# Editing a nanobody against a DUF493 domain-containing protein

Target, a DUF493 domain-containing protein from Bacteroidota: MQKENKDPYSNLKTRLAETNDWPSQYLYKFIYLSNPSNIEKLKDIFKPTDAKFNIKNSKNNKYTSVSVRITAKNPDLVIRYYKKVNEQIENVILL

Starting nanobody: EVQLVESGGGVVQPGRSLRLSCAASGFDLIFGLMHWVRQAPGKGLEWIGNIMLLSITSYNPSLKSLVTISRDDSTNTLYLQMNSLRAEDTAIYYCARMDVTVDEFIYDYWGKGTLVTVSS

Predicted structure:
């Protein structure tokens, strides 16, 4: 039977609230086809935060993984930055 | 323990629609990078598409107009909607979770599959 589909951001907010203490140290991980401009985009996106970055390239330099750790006050903040990253970085894998 | 169980397969007439389910346990699907993959008789694996965080989906371009992947977070269930089915869609359909590192993209858990037979 079909159930009413809810806003996927609302469901993610609920799961984040259920599975984490808040405020918390939240770790983002982004993977994308290597593109030097994406690091600058990520730094700009996270500029208002206390972000700490860890950048790793694959052995063949095809992919870049960026871990971003922030102090997140609440689930809404976490989701806001996921949305910003997805809007500005093409074909990013959100982990 | 992570488990994935597909269901909803069966015999269906050409031109009809079918929705497959993948029940997950041992992790929250909302945080998973989840794929649907199929294997037709005598052929290799064919990637259908995936869904990840924020319900972002990607599809095999050859199937994009025929399939939709969705997720019900309250029941931890992944879905594959297939429309306008043809004989060539006969296959075993699997759901799989992908583990991603910068160096490797690996399916670390698979379901047992569900058989779809498109036959008049």
């Amino acid at each position: 039977m079909q159930k009413e589909n809810k806003d996927p951001y609302s469901n993610l907010k609920t799961r984040l609230a259920e599975t984490n203490d808040w405020p918390s140290q939240y770790l983002y991980k982004f993977i994308y086809l290597s593109n030097p401009s994406n690091i600058e985009k990520l730094k700009d996106i996270f500029k208002p935060t206390d972000a700490k970055f860890n950048i790793k390239n694959s052995k063949n330099n095809k992919y870049t993984s960026v871990s971003v750790r922030i102090t997140a006050k609440n689930p809404d903040l976490v989701i806001r930055y996921y949305k910003k990253v997805n809007e500005q970085i093409e074909n990013v894998i959100l982990l | 323990e992570v488990q994935l169980v597909e269901s909803g397969g069966g015999v269906v007439q050409p031109g009809r629609s079918l929705r497959l389910s993948c029940a997950a346990s041992g992790f929250d699907l909302i945080f998973g990078l989840m794929h649907w993959v199929r294997q037709a008789p005598g052929k290799g694996l064919e990637w259908i598409g995936n869904i990840m965080l924020l319900s972002i989906t990607s599809y095999n371009p050859s199937l994009k107009s025929l399939v939709t992947i969705s997720r019900d977070d309250s029941t931890n269930t992944l879905y594959l909607q297939m429309n306008s089915l043809r004989a060539e869609d006969t296959a075993i359909y699997y759901c799989a979770r992908m583990d991603v590192t910068v160096d490797e993209f690996i399916y670390d858990y698979w379901g047992k599959g569900t058989l779809v037979t498109v036959s008049s």

Numbering is sequential along each chain and follows no antibody scheme. The site includes a helical patch (target L12, R15, L16 and Y82) met by CDR1 and CDR2, a hydrophobic tail (target I93, L94 and L95), and strands and a loop (target I31, K56 to K59 and Y63 to S65) met by CDR3.

All structures and binding changes here are computed by a prediction model, not measured. Each step edits the best binder so far, called the working design.

## Step 1: L to Y at position 33, L to I at position 53

Binder L33 only grazes target I93, while binder L53 rests on target L12, Y82 and L94. The two edits are predicted to tighten binding, and both enter the working design. Y33 lies against target I93 and L95, and I53 keeps the leucine's partners. The ring probably covers the hydrophobic tail better, though neither edit is tested alone.

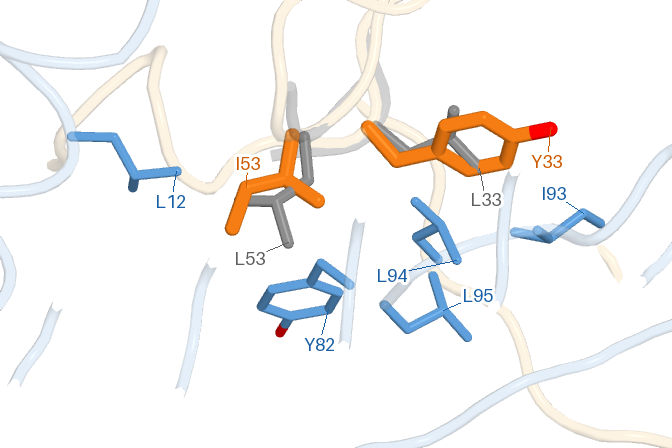
Edits L to Y at 33 and L to I at 53, with old side chains gray, new ones orange, and target L12, Y82 and I93 to L95 blue. Dashes in these pictures mark polar contacts in a single prediction; some don't hold up in repeat predictions, and the text doesn't count them.

## Step 2: L to I at position 54, V to P at position 102, F to M at position 105

Binder L54 touches target Y9, Y82 and K83; V102 touches target N57, S58 and Y63 to S65; F105 touches target Y63 and I93. What follows from the edits is impaired predicted binding, so they are dropped. I54 adds target L94, P102 keeps only target S58 and S65, and M105 retains its partners. These contacts do not single out a cause.

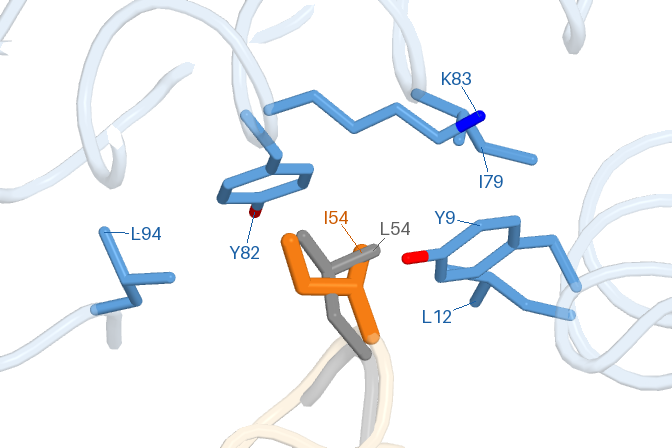
Edit L to I at 54, with target Y9, Y82, K83 and L94.

## Step 3: S to N at position 58

Binder S58, in CDR2, has no steady contact with the target. With asparagine there, the binder is computed to bind far more weakly than the working design. The model cannot place it reliably, and contacts offer no explanation.

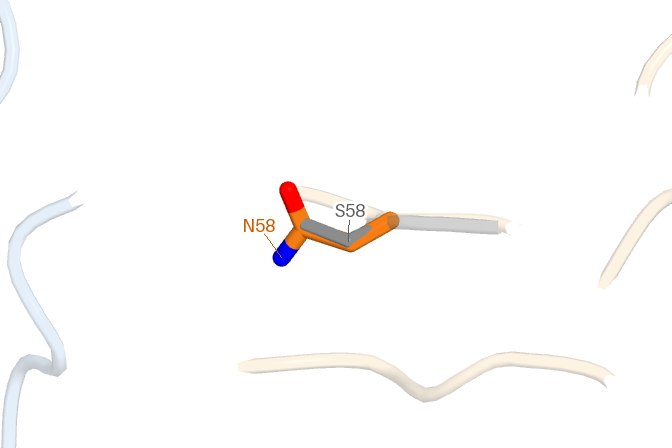
Edit S to N at 58, overlaid on the earlier pose, with no target residue nearby.

## Step 4: G to A at position 32, S to N at position 58

Neither binder G32, in CDR1, nor binder S58 consistently touches the target. Compared with the working design, the variant shows a large loss of predicted affinity. Its placement is uncertain, as with the asparagine alone, so the alanine brings no evident rescue.

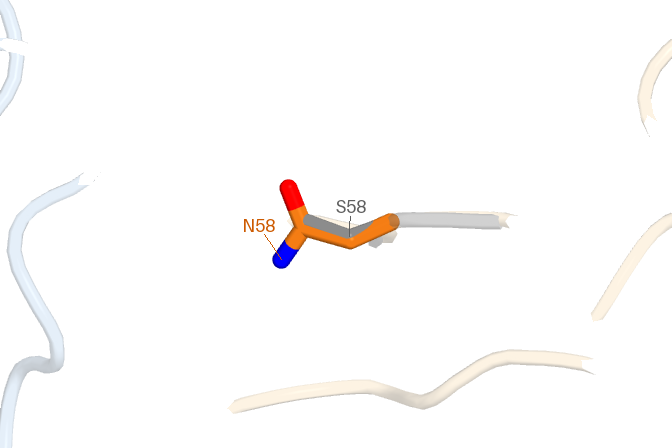
Edit S to N at 58 in the double variant, overlaid on the earlier pose, with no target residue in range.

## Step 5: G to A at position 32

This edit adds a methyl group to binder G32, which has no regular target partner. It appears strongly detrimental to modelled binding. A32 finds no partner either, but the binder shifts and its L54 leaves target K83. The effect may be indirect, through loop shape.

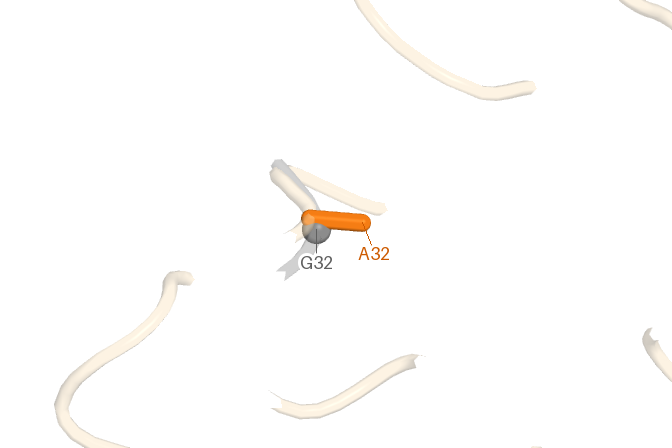
Edit G to A at 32, with the old binder overlaid on the new pose and no target residue nearby.

## Step 6: I to E at position 56, D to N at position 103, F to L at position 105

Binder I56 touches target N86, and F105 touches target Y63 and I93. Binder D103 sits against target S58 and K59, hydrogen bonding to the latter's backbone. The edits are expected to leave binding far looser. No dependable complex emerges, so the costs of moving a charge and removing a ring cannot be separated.

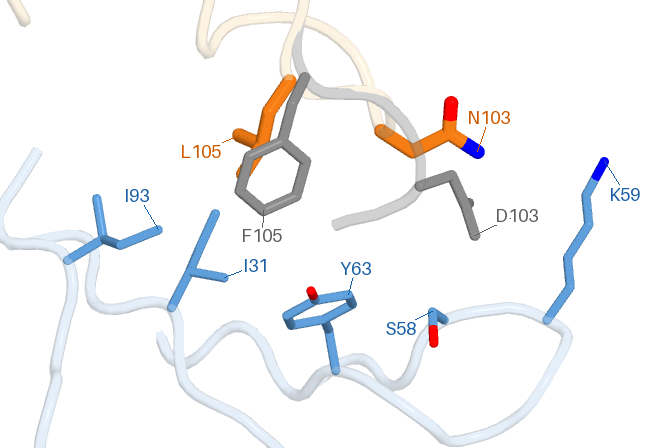
Edits D to N at 103 and F to L at 105, overlaid on the earlier pose, with target S58, K59, Y63 and I93.

## Step 7: V to P at position 102

Binder V102, in CDR3, spans target N57, S58 and Y63 to S65. Changing it to proline enhances predicted binding, and the edit joins the working design. P102 touches only target S58 and S65, so the gain may come from a stiffer loop. The loss in step 2 now points to the edits at 54, 105 or both.

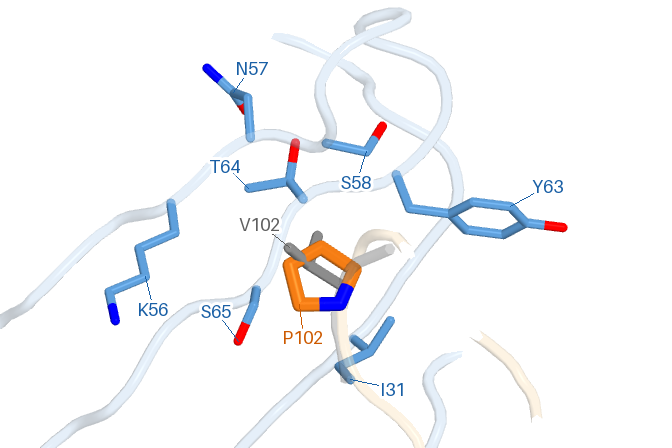
Edit V to P at 102, with target K56 to S58 and Y63 to S65.

## Step 8: Y to R at position 33, I to L at position 53

Binder Y33 covers target I93 and L95, and I53 meets target L12, Y82 and L94. This variant is predicted to bind far more weakly than the working design, and its position on the target is unresolved. Since leucine at 53 makes those same contacts in the starting design, the likelier cause is arginine's charge beside the hydrophobic tail.

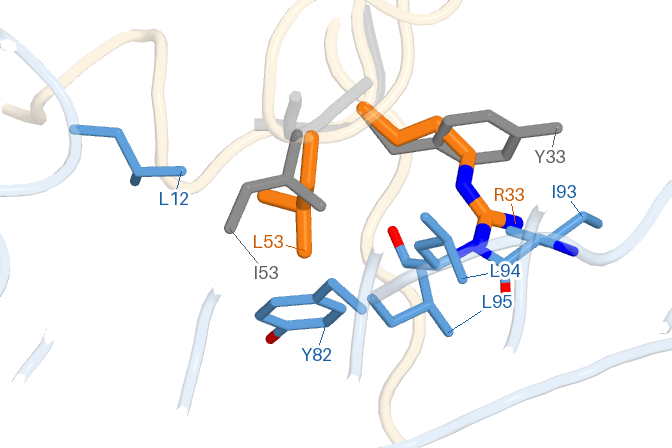
Edits Y to R at 33 and I to L at 53, overlaid on the earlier pose, with target L12, Y82 and I93 to L95.

## Step 9: I to M at position 30, V to I at position 100, D to L at position 103

Binder I30 touches target N11, L12 and R15; V100 touches target I31 and L95; D103 meets target S58 and bonds to the K59 backbone. Against the working design, the variant shows a large loss of computed affinity.

M30 keeps its partners, I100 adds target I93, and L103 lies against target I31, N57, S58 and S65 without the hydrogen bond. Binder L54, D73 and P102 lose packing against target K83, N11 and S58, respectively. The added bulk and missing bond may together unseat the binder.

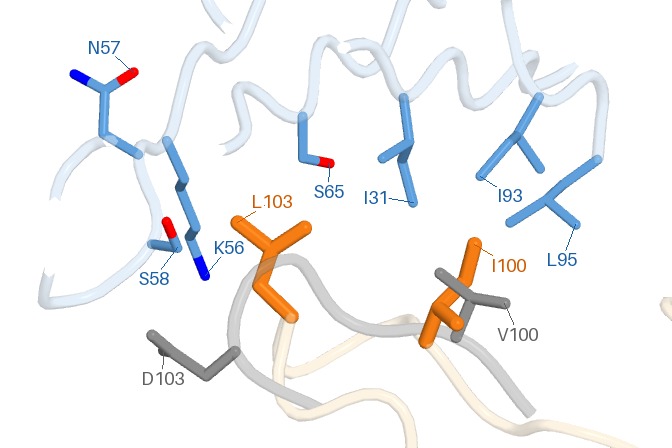
Edits D to L at 103 and V to I at 100, with target I31, N57, S58, I93 and L95.

## Step 10: F to R at position 105

Binder F105, in CDR3, lies against target Y63 and I93. Arginine here appears highly detrimental to predicted binding. R105 keeps target Y63 but loses I93, probably because a charged group can pair with an aromatic ring yet suits an aliphatic side chain poorly.

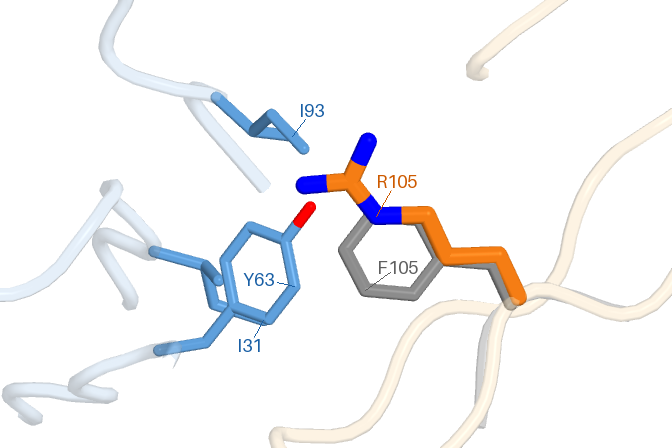
Edit F to R at 105, with target I31, Y63 and I93.

## Step 11: L to Y at position 54

Binder L54, in CDR2, nestles among target Y9, Y82, K83 and L94. Tyrosine is predicted to leave the binder holding on far less tightly. The model settles on no trustworthy arrangement, perhaps because the ring is too large for this pocket.

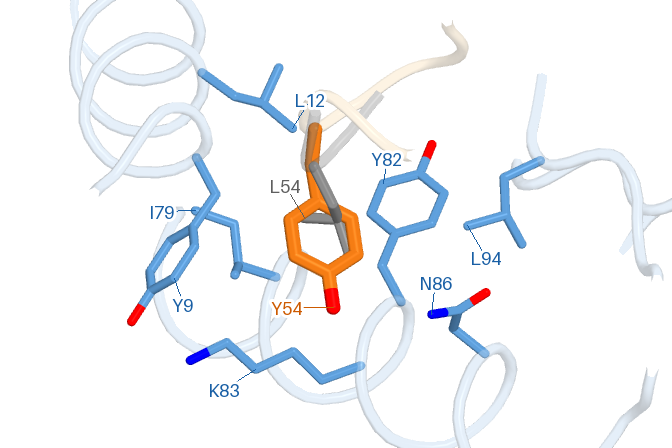
Edit L to Y at 54, with target Y9, Y82, K83 and L94.

## Step 12: S to N at position 58

Binder S58 still lacks a steady target contact, but the working design now carries P102. The edit has essentially no net effect on predicted binding and is not kept. N58 also stays clear of the target. The contrast with step 3 suggests that its cost depends on the rest of the binder.

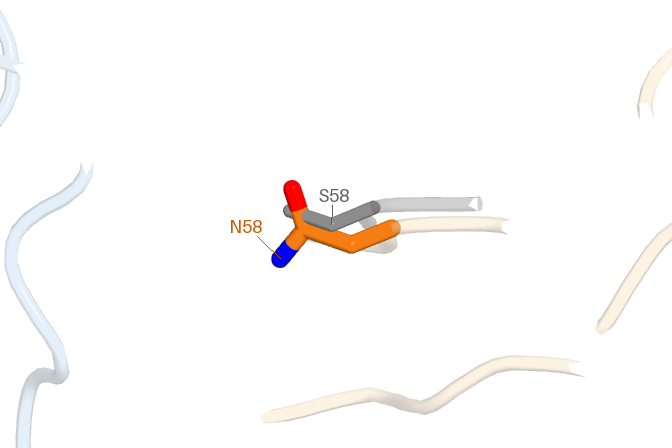
Edit S to N at 58, with no target residue close enough to draw.

## Step 13: L to F at position 54, D to P at position 103

Binder L54 contacts target Y9, Y82, K83 and L94, while D103 meets target S58 and bonds to the K59 backbone. This variant is modelled to bind far more weakly than the working design, with no reliable docking. A ring may again crowd position 54, and proline lacks aspartate's hydrogen-bonding groups; either could be responsible.

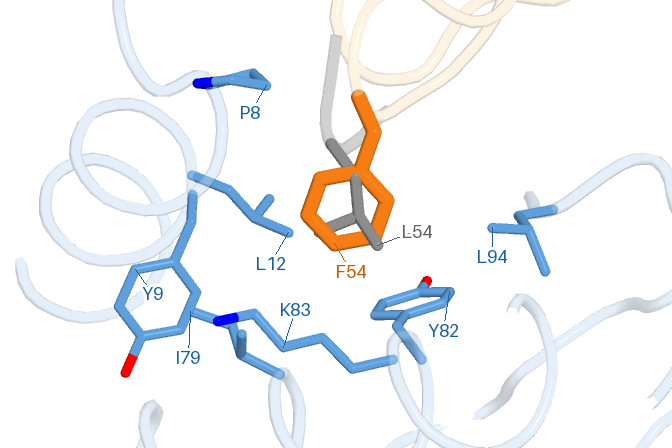
Edit L to F at 54, with target Y9, L12, Y82, K83 and L94.

## Step 14: D to L at position 28, I to Q at position 30, F to D at position 31

In CDR1, D28 forms a salt bridge with target R15, I30 touches target N11, L12 and R15, and F31 touches target L12, R15 and L16. Relative to the working design, predicted affinity falls steeply, and the binder's placement becomes uncertain. Removing the bridging charge while making both hydrophobic residues polar plausibly spoils the match to this helix.

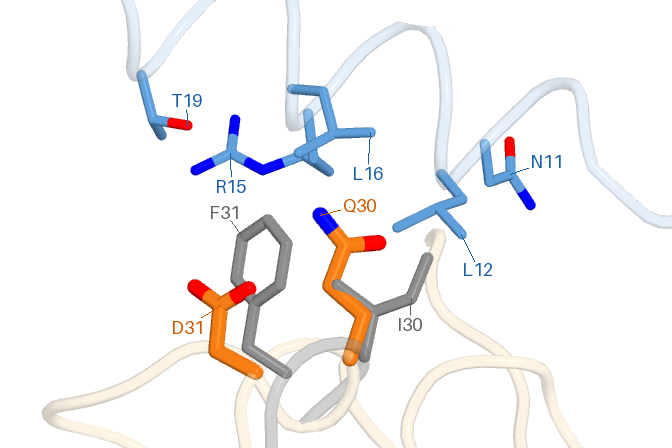
Edits F to D at 31 and I to Q at 30, overlaid on the earlier pose, with target N11, L12, R15 and L16.

## Step 15: G to A at position 32, D to Y at position 99, P to V at position 102

Binder G32 and D99 have no lasting target contacts, and P102 touches target S58 and S65. The combination appears beneficial to predicted binding and becomes the working design.

V102 spreads over target K56 to S58 and Y63 to S65, and binder L54 gains target L12. Neither A32 nor Y99 engages the target steadily. Yet this binder differs from the much poorer variant of step 5 only by Y99, so that CDR3 edit matters in this setting, perhaps by supporting the loops.

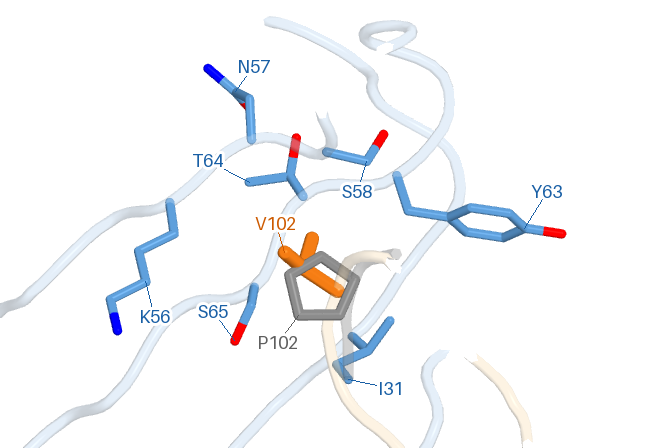
Edit P to V at 102, with target K56 to S58 and Y63 to S65.

## Step 16: M to Q at position 52, V to P at position 102, F to M at position 105

Binder M52 rests on target I93 and L94, V102 on target K56 to S58 and Y63 to S65, and F105 on target Y63 and I93. The edits are expected to loosen binding and are dropped.

Q52 hydrogen bonds to the backbone of target V92 and L94 but leaves I93. P102 keeps only target S58 and S65, while M105 retains its partners. Binder Y33 loses target L95, and binder L54 loses target L12. The new bonds apparently do not repay the lost packing.

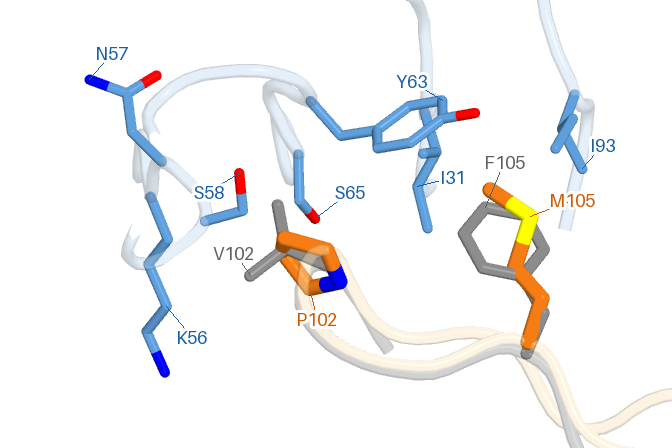
Edits V to P at 102 and F to M at 105, with target S58, Y63, S65 and I93.

## Step 17: Y to M at position 33, I to Y at position 56, V to T at position 102

Binder Y33 covers target I93 and L95, I56 touches target N86, and V102 spans target K56 to S58 and Y63 to S65. The changes impair computed binding. Y56 adds target L94, but M33 loses target L95 and T102 loses target Y63 and T64. Binder L54 trades target Y9 and K83 for I79, and binder S55 gains target P8. Thinner coverage of the tail and strands may outweigh these additions.

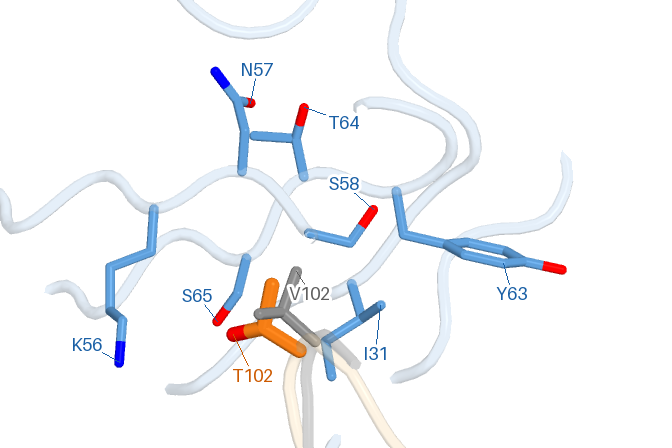
Edit V to T at 102, with target K56 to S58 and Y63 to S65.

## Step 18: V to H at position 102

Binder V102 bridges target K56 to S58 and Y63 to S65. With histidine, the binder is predicted to bind more weakly than the working design. H102 touches only target K56, and binder L54 loses target L12. The larger, polar ring probably cannot settle where valine does.

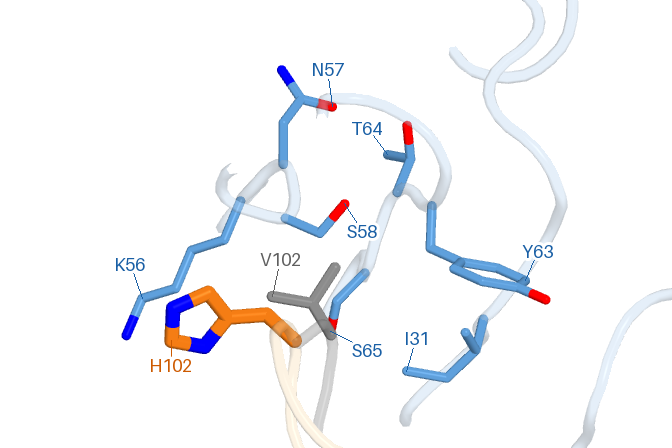
Edit V to H at 102, with target K56 to S58 and Y63 to S65.

## Step 19: F to E at position 31, L to I at position 54

Binder F31 lies on target L12, R15 and L16, and L54 on target Y9, L12, Y82 and K83. Compared with the working design, the variant shows a large loss of predicted affinity. E31 merely brushes target R15, while I54 exchanges target L12 for L94. Uncovering the helix's leucines is the likelier cause, though isoleucine at 54 also features in the loss at step 2.

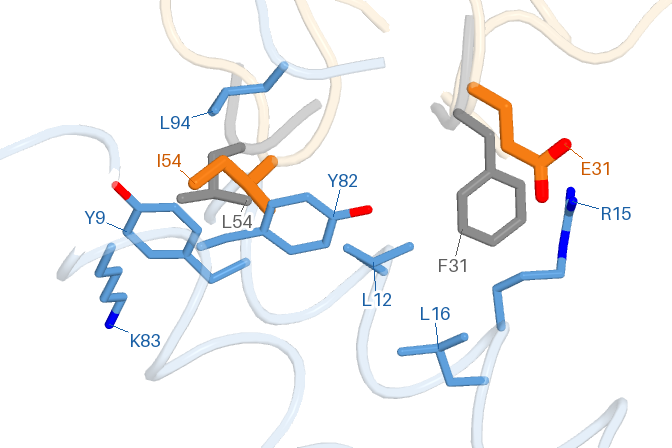
Edits F to E at 31 and L to I at 54, with target L12, R15, L16, Y82 and L94.

## The resulting design and what the target favors

The best design comes from step 15 and is predicted to bind far better than the start. It carries G to A at position 32, L to Y at 33, L to I at 53 and D to Y at 99.

Final sequence: EVQLVESGGGVVQPGRSLRLSCAASGFDLIFAYMHWVRQAPGKGLEWIGNIMILSITSYNPSLKSLVTISRDDSTNTLYLQMNSLRAEDTAIYYCARMYVTVDEFIYDYWGKGTLVTVSS

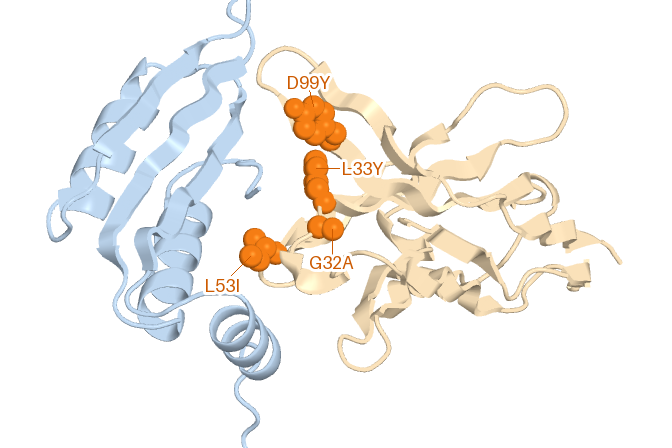
The whole final complex, with the target pale blue, the binder pale orange and side chains that differ from the start as orange spheres.

The predictions favor broad hydrophobic coverage. On the helices, that means binder I30 and F31 over target L12 and its neighbors, an aliphatic residue at 53, and leucine at 54 against target Y9 and Y82. Around the tail, it means binder Y33, M52, V100 and F105. Position 102 suits a compact nonpolar residue, valine or proline depending on context.

The favored designs also keep their polar anchors: binder D28 to target R15, framework D73 to target N11, and binder D103 to the target K59 backbone. Away from the contacts, binder A32 is favored only alongside Y99.

The predictions argue against arginine at 105, aromatic rings at 54 and histidine at 102. Less directly, since the evidence comes from combined edits, they discourage charges at 31 or 33 and replacing binder D28 or D103.